# Fitting a Minibinder to Bacterial Acylphosphatase

How do you hold on to a surface that mixes backbone hydrogen-bonding groups, greasy side chains and charges of both signs? That is the problem posed by our site on bacterial acylphosphatase, where a strand, a helix and their connecting loop lie together.

Here is the target: MFARKSRDEVEGGGAAASDAAGGDTRRIHVRFVGQVQGVGFRWTSQRVAFDLGLTGWVRNEPDGSVSMELQGPSEAVATFFTRLLESYRRFPISYTIDSKEDIPPMPGETEFSVRF

And here is our 74-residue starting binder: QTKEKIFEFEMKDIEDSDKFIEFLNKEYASKLPKGTIVRARVIHKGKILSEYALRVNKKGKLKLLRLFQKMLRR

Structure prediction before any mutation:
Amino acid sequence: MFARKSRDEVEGGGAAASDAAGGDTRRIHVRFVGQVQGVGFRWTSQRVAFDLGLTGWVRNEPDGSVSMELQGPSEAVATFFTRLLESYRRFPISYTIDSKEDIPPMPGETEFSVRF
Amino acid sequence: QTKEKIFEFEMKDIEDSDKFIEFLNKEYASKLPKGTIVRARVIHKGKILSEYALRVNKKGKLKLLRLFQKMLRR
């Protein structure tokens, strides 16, 4: 009982605790630099993550960067980045993803939080 | 400079970065010496939407170093 994919859309309720598709759950650590503080970035990230069923956290760093960990189905993780950038279409920003690394998933995580 | 390759791609809208990196790997990775730095630019009407900095690792795969992104106004 592992990864959710479009072929697994038959899941309507609680899933059995089988791990066959656990490899579809992805966790990444990302560092954003640029126009990422003072522009609602953490709250926008939280909203987008919530909409996509992703968990993790986001934090402003003292050096002006933003650090983030993001976890969920690989497709949703990829969609997060396009949705995040699209949320700024009316008020454009730019940033550099300075690092993006796969890290081990965190079992039992249920929310996407803003950290301080 | 001597170990840097620049590619430019015209696109109309935001690309899926993971799929774009997969494309770059399929089309170019085997043609590049290990250690090569690649700059791949996604451009629309002369403006850079994204710039990927990647390096060919020991396994011959392009791995992302940095990704610049910019949303253009309508």

Every structure and every effect on binding here is computed, not measured.

At the start, the binder's fourth strand pairs with the target's backbone at Tyr95 and Ile97, while binder loops reach toward the target's helix. Each candidate is built on the best design so far, which we call the template. Substitutions are always in the binder, and I'll say so whenever a residue is the target's.

## 1. F68L

We begin on the fourth strand, where Phe68 rests against target Ser94. When F68L is applied, contact with the target should weaken sharply. The candidate cannot be placed reliably, which suggests that leucine, although hydrophobic, is a poor stand-in for the broad aromatic ring.

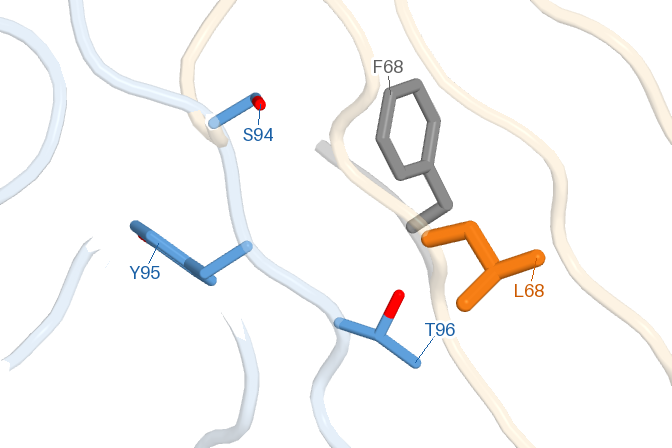
F68L is overlaid on the template's pose, with the old side chain gray, the new one orange, and target Ser94, Tyr95 and Thr96 blue. These views use one predicted model apiece and draw its polar contacts as dashes; the text goes by what most predictions agree on, which may be fewer bonds.

## 2. F68R and M71L

Now we change Phe68 together with Met71, which lies against target Leu85, Glu86 and Arg89 and shares a backbone hydrogen bond with target Ile93. On this prediction, F68R with M71L would make binding much weaker. No convincing complex emerges. Losing the ring again may be responsible, but we cannot separate the substitutions.

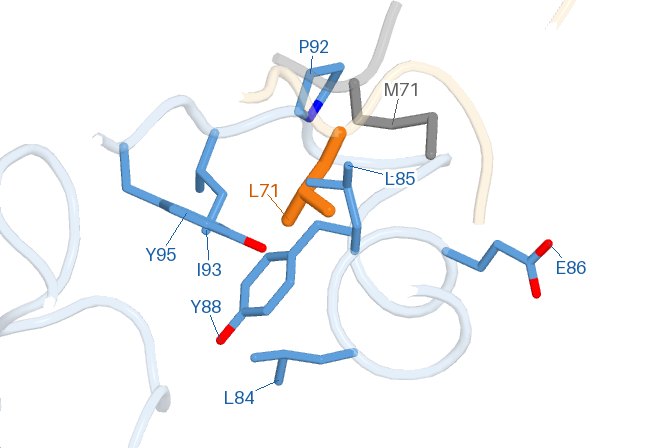
M71L appears in the template's pose near target Leu85, Glu86, Tyr88 and Pro92.

## 3. E15T and R73Q

Both positions sit in loops. Glu15 grazes target Thr82, while Arg73 contacts target Pro92 and hydrogen-bonds to the backbone of target Arg90. Relative to the template, E15T with R73Q weakens the predicted association. The binder's placement becomes uncertain, and either substitution could be the cause.

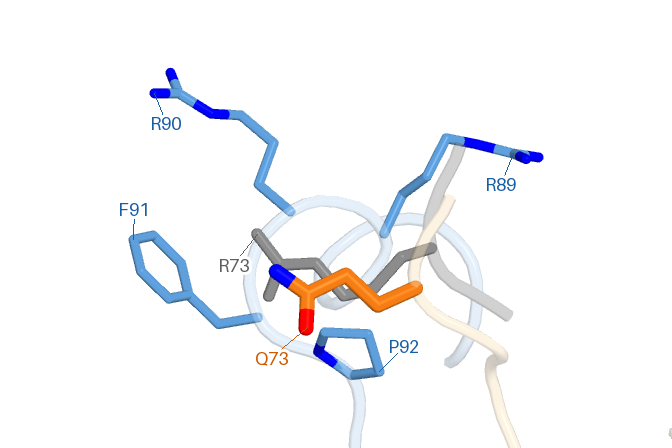
R73Q is overlaid on the template's pose beside target Arg89, Arg90 and Pro92.

## 4. M71I and R73P

We return to Met71, against the target's helix, and Arg73, beside target Pro92. With M71I and R73P applied, contact should strengthen, and this candidate becomes the template.

The binder shifts. Ile71 keeps methionine's packing partners and adds target Tyr88 and Pro92, and Pro73 also meets that proline. The hydrogen bonds to target Ile93 and Arg90 disappear, but the backbone of Leu72 gains one to target Arg89. A branched side chain and a rigid ring may shape the loop for closer packing, though neither earns the credit alone.

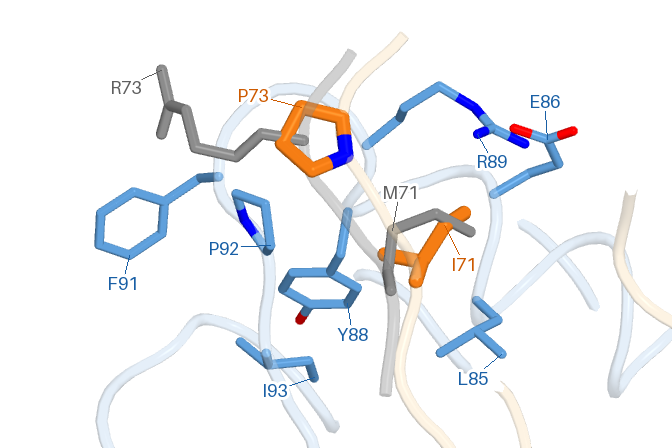
M71I and R73P are shown with target Leu85, Glu86, Tyr88, Arg89 and Pro92.

## 5. S17T

Ser17, in the first helix, just brushes target Lys100. By this calculation, S17T would make binding weaker. Threonine makes the same light contact, so the interface offers no explanation. Perhaps its branching suits the helix less well.

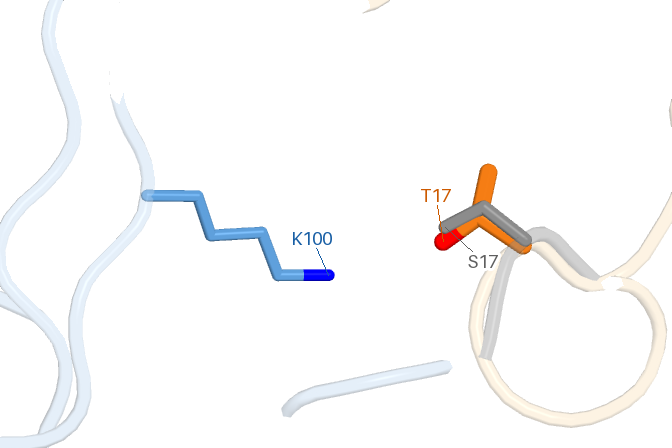
S17T is shown near target Lys100, with the template overlaid on the new pose.

## 6. I14H and D18W

From its loop, Ile14 nestles against target Thr82, Leu85 and Glu86. Asp18, in the first helix, forms salt bridges with target Arg26 and Lys100. Compared with the template, I14H with D18W greatly weakens the modelled association. No dependable arrangement remains. We have made a greasy contact more polar and removed a complementary charge, and either could be costly.

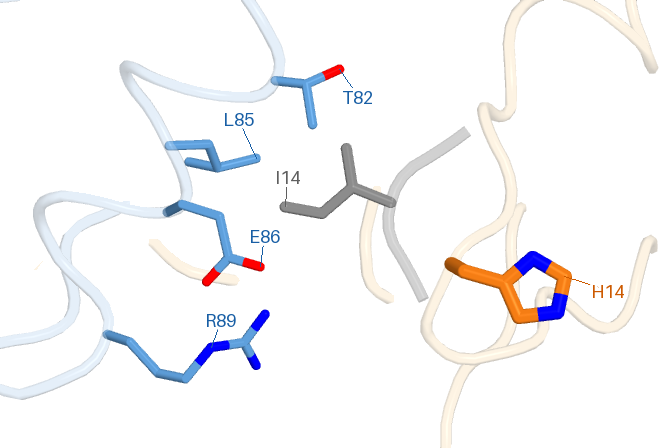
I14H appears in the template's pose among target Thr82, Leu85, Glu86 and Arg89.

## 7. K70R

Back on the fourth strand, Lys70 leans on target Ser94. When K70R is applied, contact should strengthen, so we carry it forward. Arginine keeps the same charge and the same partner. Its flat guanidinium group may pack better, but the contacts do not settle that.

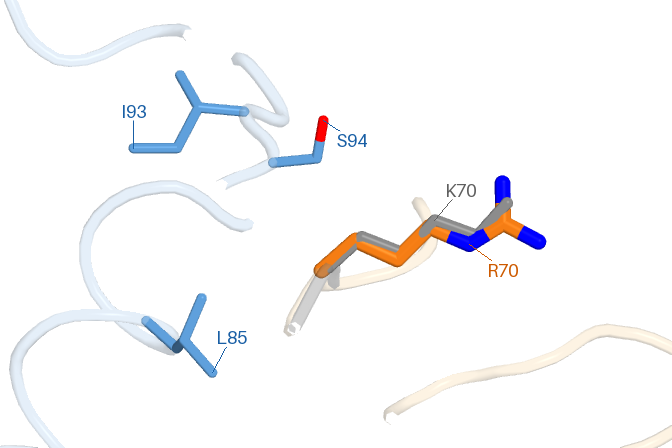
K70R is shown near target Leu85, Ile93 and Ser94, with the template overlaid on the new pose.

## 8. R74Q

In this template, the terminal Arg74 forms a salt bridge with target Glu86 but also lies against the positively charged target Arg89. On this prediction, R74Q would leave binding about the same, and we keep arginine. The binder shifts, and glutamine only skims target Arg89. Losing an attraction and a repulsion together may roughly cancel.

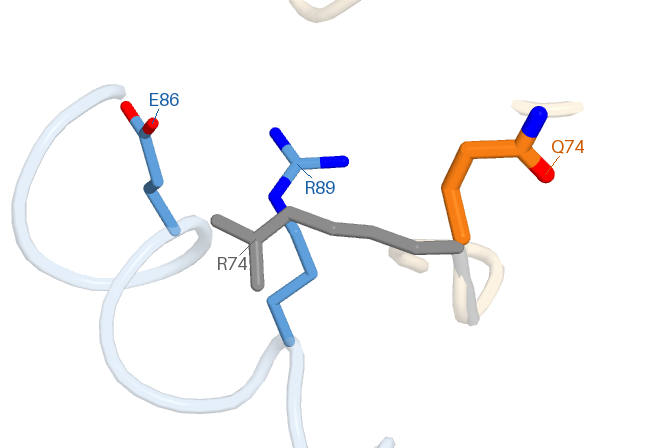
R74Q is shown beside target Glu86 and Arg89.

## 9. R66K

Arg66, on the fourth strand, sits against target Thr96. Relative to the template, R66K hardly alters the predicted association, so arginine stays. In a shifted pose, lysine keeps that contact and adds a salt bridge to target Asp98. Such a bridge may gain little, since both charges must give up some contact with water.

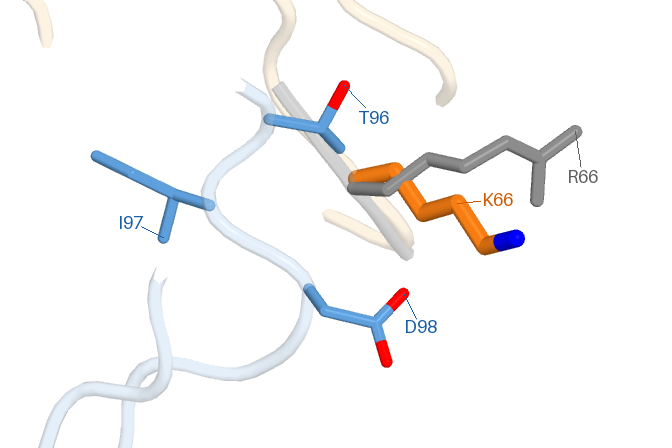
R66K is shown with target Thr96, Ile97 and Asp98.

## 10. F9E and D16T

Phe9, on the first strand, contacts target Arg4, while the loop residue Asp16 grazes target Ala78 and Thr82. With F9E and D16T applied, contact should weaken greatly. The candidate finds no trustworthy position. Trading an aromatic ring for a charge might disrupt packing, although D16T could also contribute.

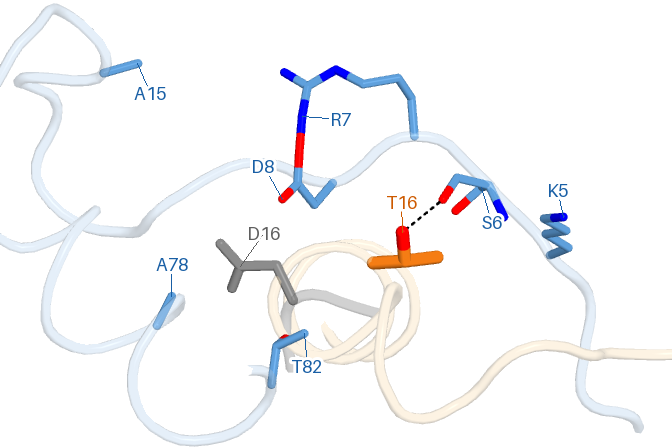
D16T is shown with target residues including Arg7, Ala78 and Thr82.

## 11. Q69Y and P73Q

Gln69 touches target Leu85 and pairs, backbone to backbone, with target Tyr95. Pro73 rests on target Pro92. Here, Q69Y with P73Q would make predicted binding far weaker. Without a reliable complex we can only infer why: tyrosine may crowd the paired strands, or losing proline may loosen the loop.

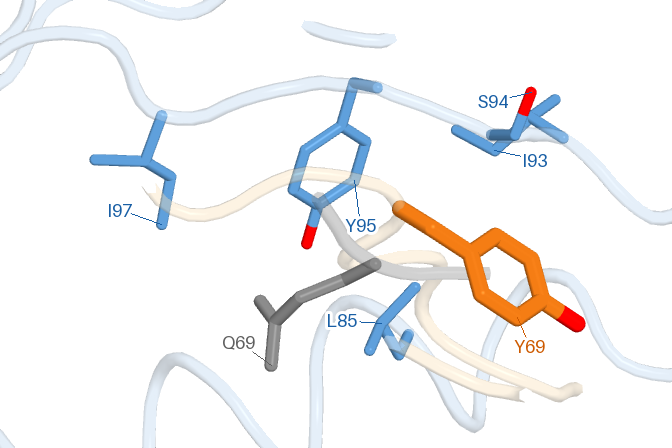
Q69Y is overlaid on the template's pose near target Leu85, Tyr95 and Ile97.

## 12. M11I

Met11 lies in a loop, against target Phe2. Compared with the template, M11I strengthens the computed association, and we adopt it. The pose shifts, but the partner is the same. Isoleucine is less flexible than methionine and may offer that ring a firmer hydrophobic surface.

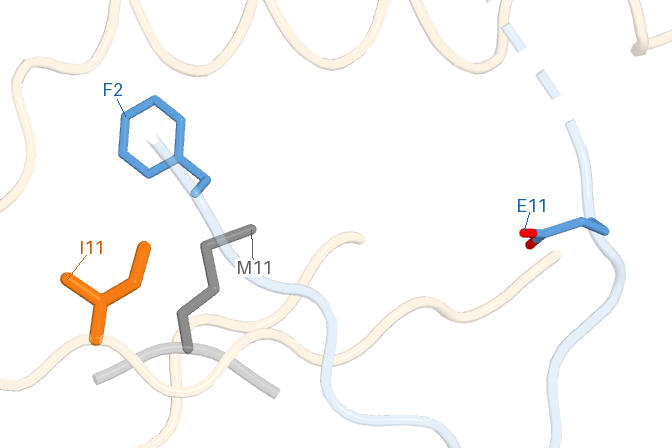
M11I is shown with target Phe2 and Glu11.

## 13. E10M

Next door, on the first strand, Glu10 makes glancing contact with target Ala3. When E10M is applied, contact with the target should weaken. Methionine finds no lasting partner there, so we may have exchanged a well-solvated charge for unused hydrophobic surface.

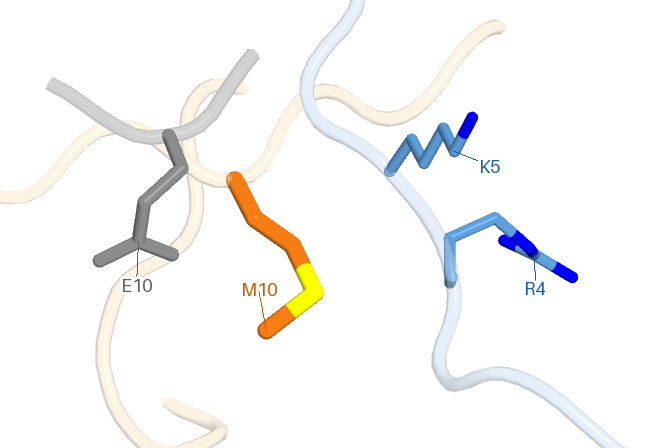
E10M is shown near target Arg4 and Lys5.

## 14. K3L

Lys3, near the binder's amino terminus, has no consistent contact with the target. On this prediction, K3L would make binding essentially no different, and the template stands. Leucine does not engage the target either, which probably explains the indifference.

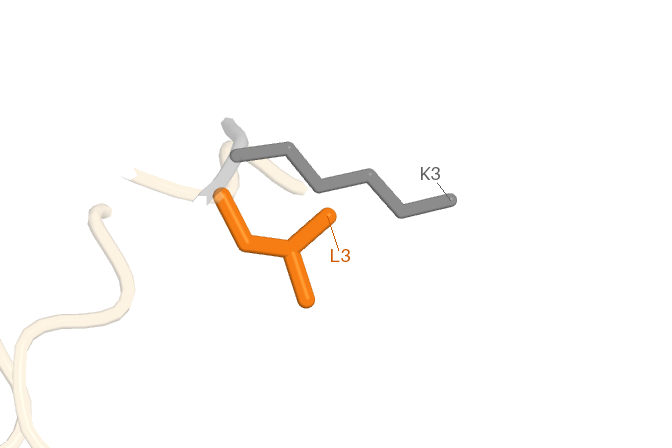
K3L is shown with the template overlaid on the new pose and no target residue close enough to draw.

## 15. L65N

Leu65, on the fourth strand, only brushes target Asp98. Relative to the template, L65N severely weakens the predicted association. No credible pose results, and so slight a contact hardly explains that. Leucine may instead support the binder's own fold, holding the strand ready to pair.

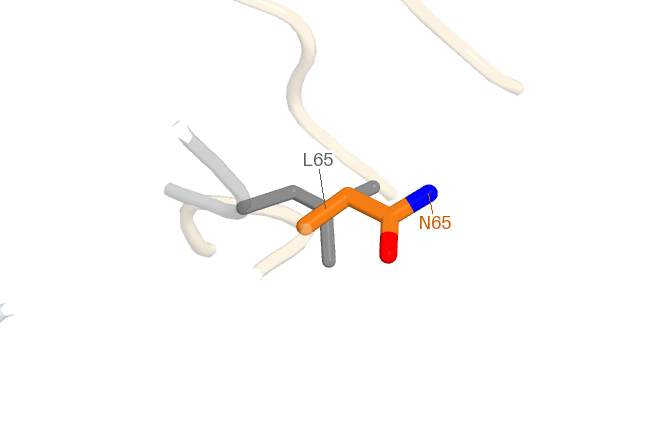
L65N appears in the template's pose, with no target residue near enough to show.

## 16. I11V

We revisit Ile11, which presses against target Phe2. With I11V applied, contact should weaken. Valine only skims target Met1 and Phe2. It is branched like isoleucine but one carbon smaller, so, taking methionine into account too, this position seems to need both reach and shape.

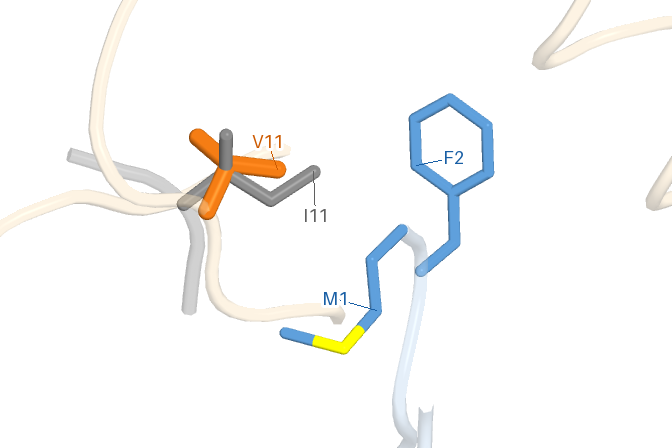
I11V is shown beside target Met1 and Phe2.

## 17. L32R and L72D

Here we replace two loop leucines. Leu32 has no regular target partner, and Leu72 lightly touches target Arg89 and Pro92. By this calculation, L32R with L72D would make binding much weaker. The candidate cannot be positioned with confidence. Either new charge might disturb the binder's own packing, but the contacts leave the cause open.

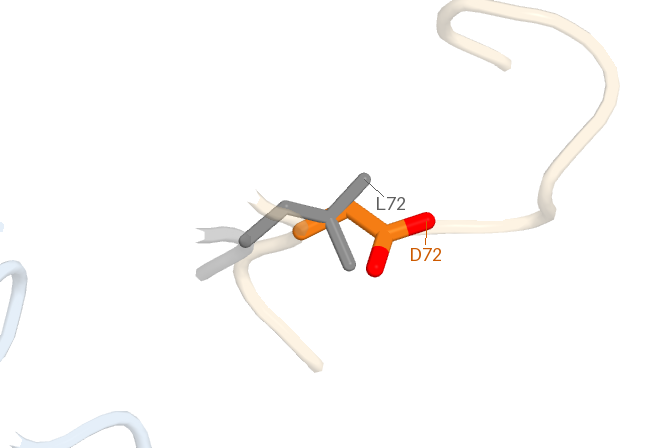
L72D is overlaid on the template's pose, with no target residue within drawing range.

## What this target wants

The best design is candidate 12, which carries M11I, K70R, M71I and R73P. Its modelled interface is confident, and it is predicted to bind far better than the start.

Here is its sequence: QTKEKIFEFEIKDIEDSDKFIEFLNKEYASKLPKGTIVRARVIHKGKILSEYALRVNKKGKLKLLRLFQRILPR

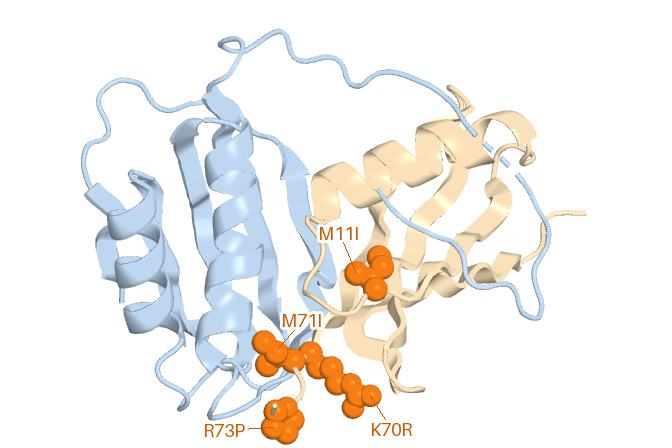
The whole complex shows the target in pale blue and the binder in pale orange, with M11I, K70R, M71I and R73P as orange spheres.

So what do the predictions favor? First, a strand that pairs with target Ile97 and Tyr95 through the backbones of Leu67 and Gln69, with aromatic Phe68 and with Arg70 beside target Ser94. Second, a following loop in which Ile71 and Pro73, as a pair, cover the target's patch from Leu85 to Pro92. Third, hydrophobic cover for target Phe2, supplied by Phe20, Phe23 and Ile11, where isoleucine outperforms both methionine and valine. The favored design also keeps greasy Ile14 against the target's helix and acidic Asp18 at target Arg26 and Lys100, although those two are only tested together.

The predictions tolerate leucine at binder position 3, lysine at 66 and glutamine at 74. They argue against losing the ring of Phe68, making Leu65 polar, or introducing Thr17 or Met10. Those last three positions scarcely meet the target, so light contact in a model does not mean that a residue is free to change.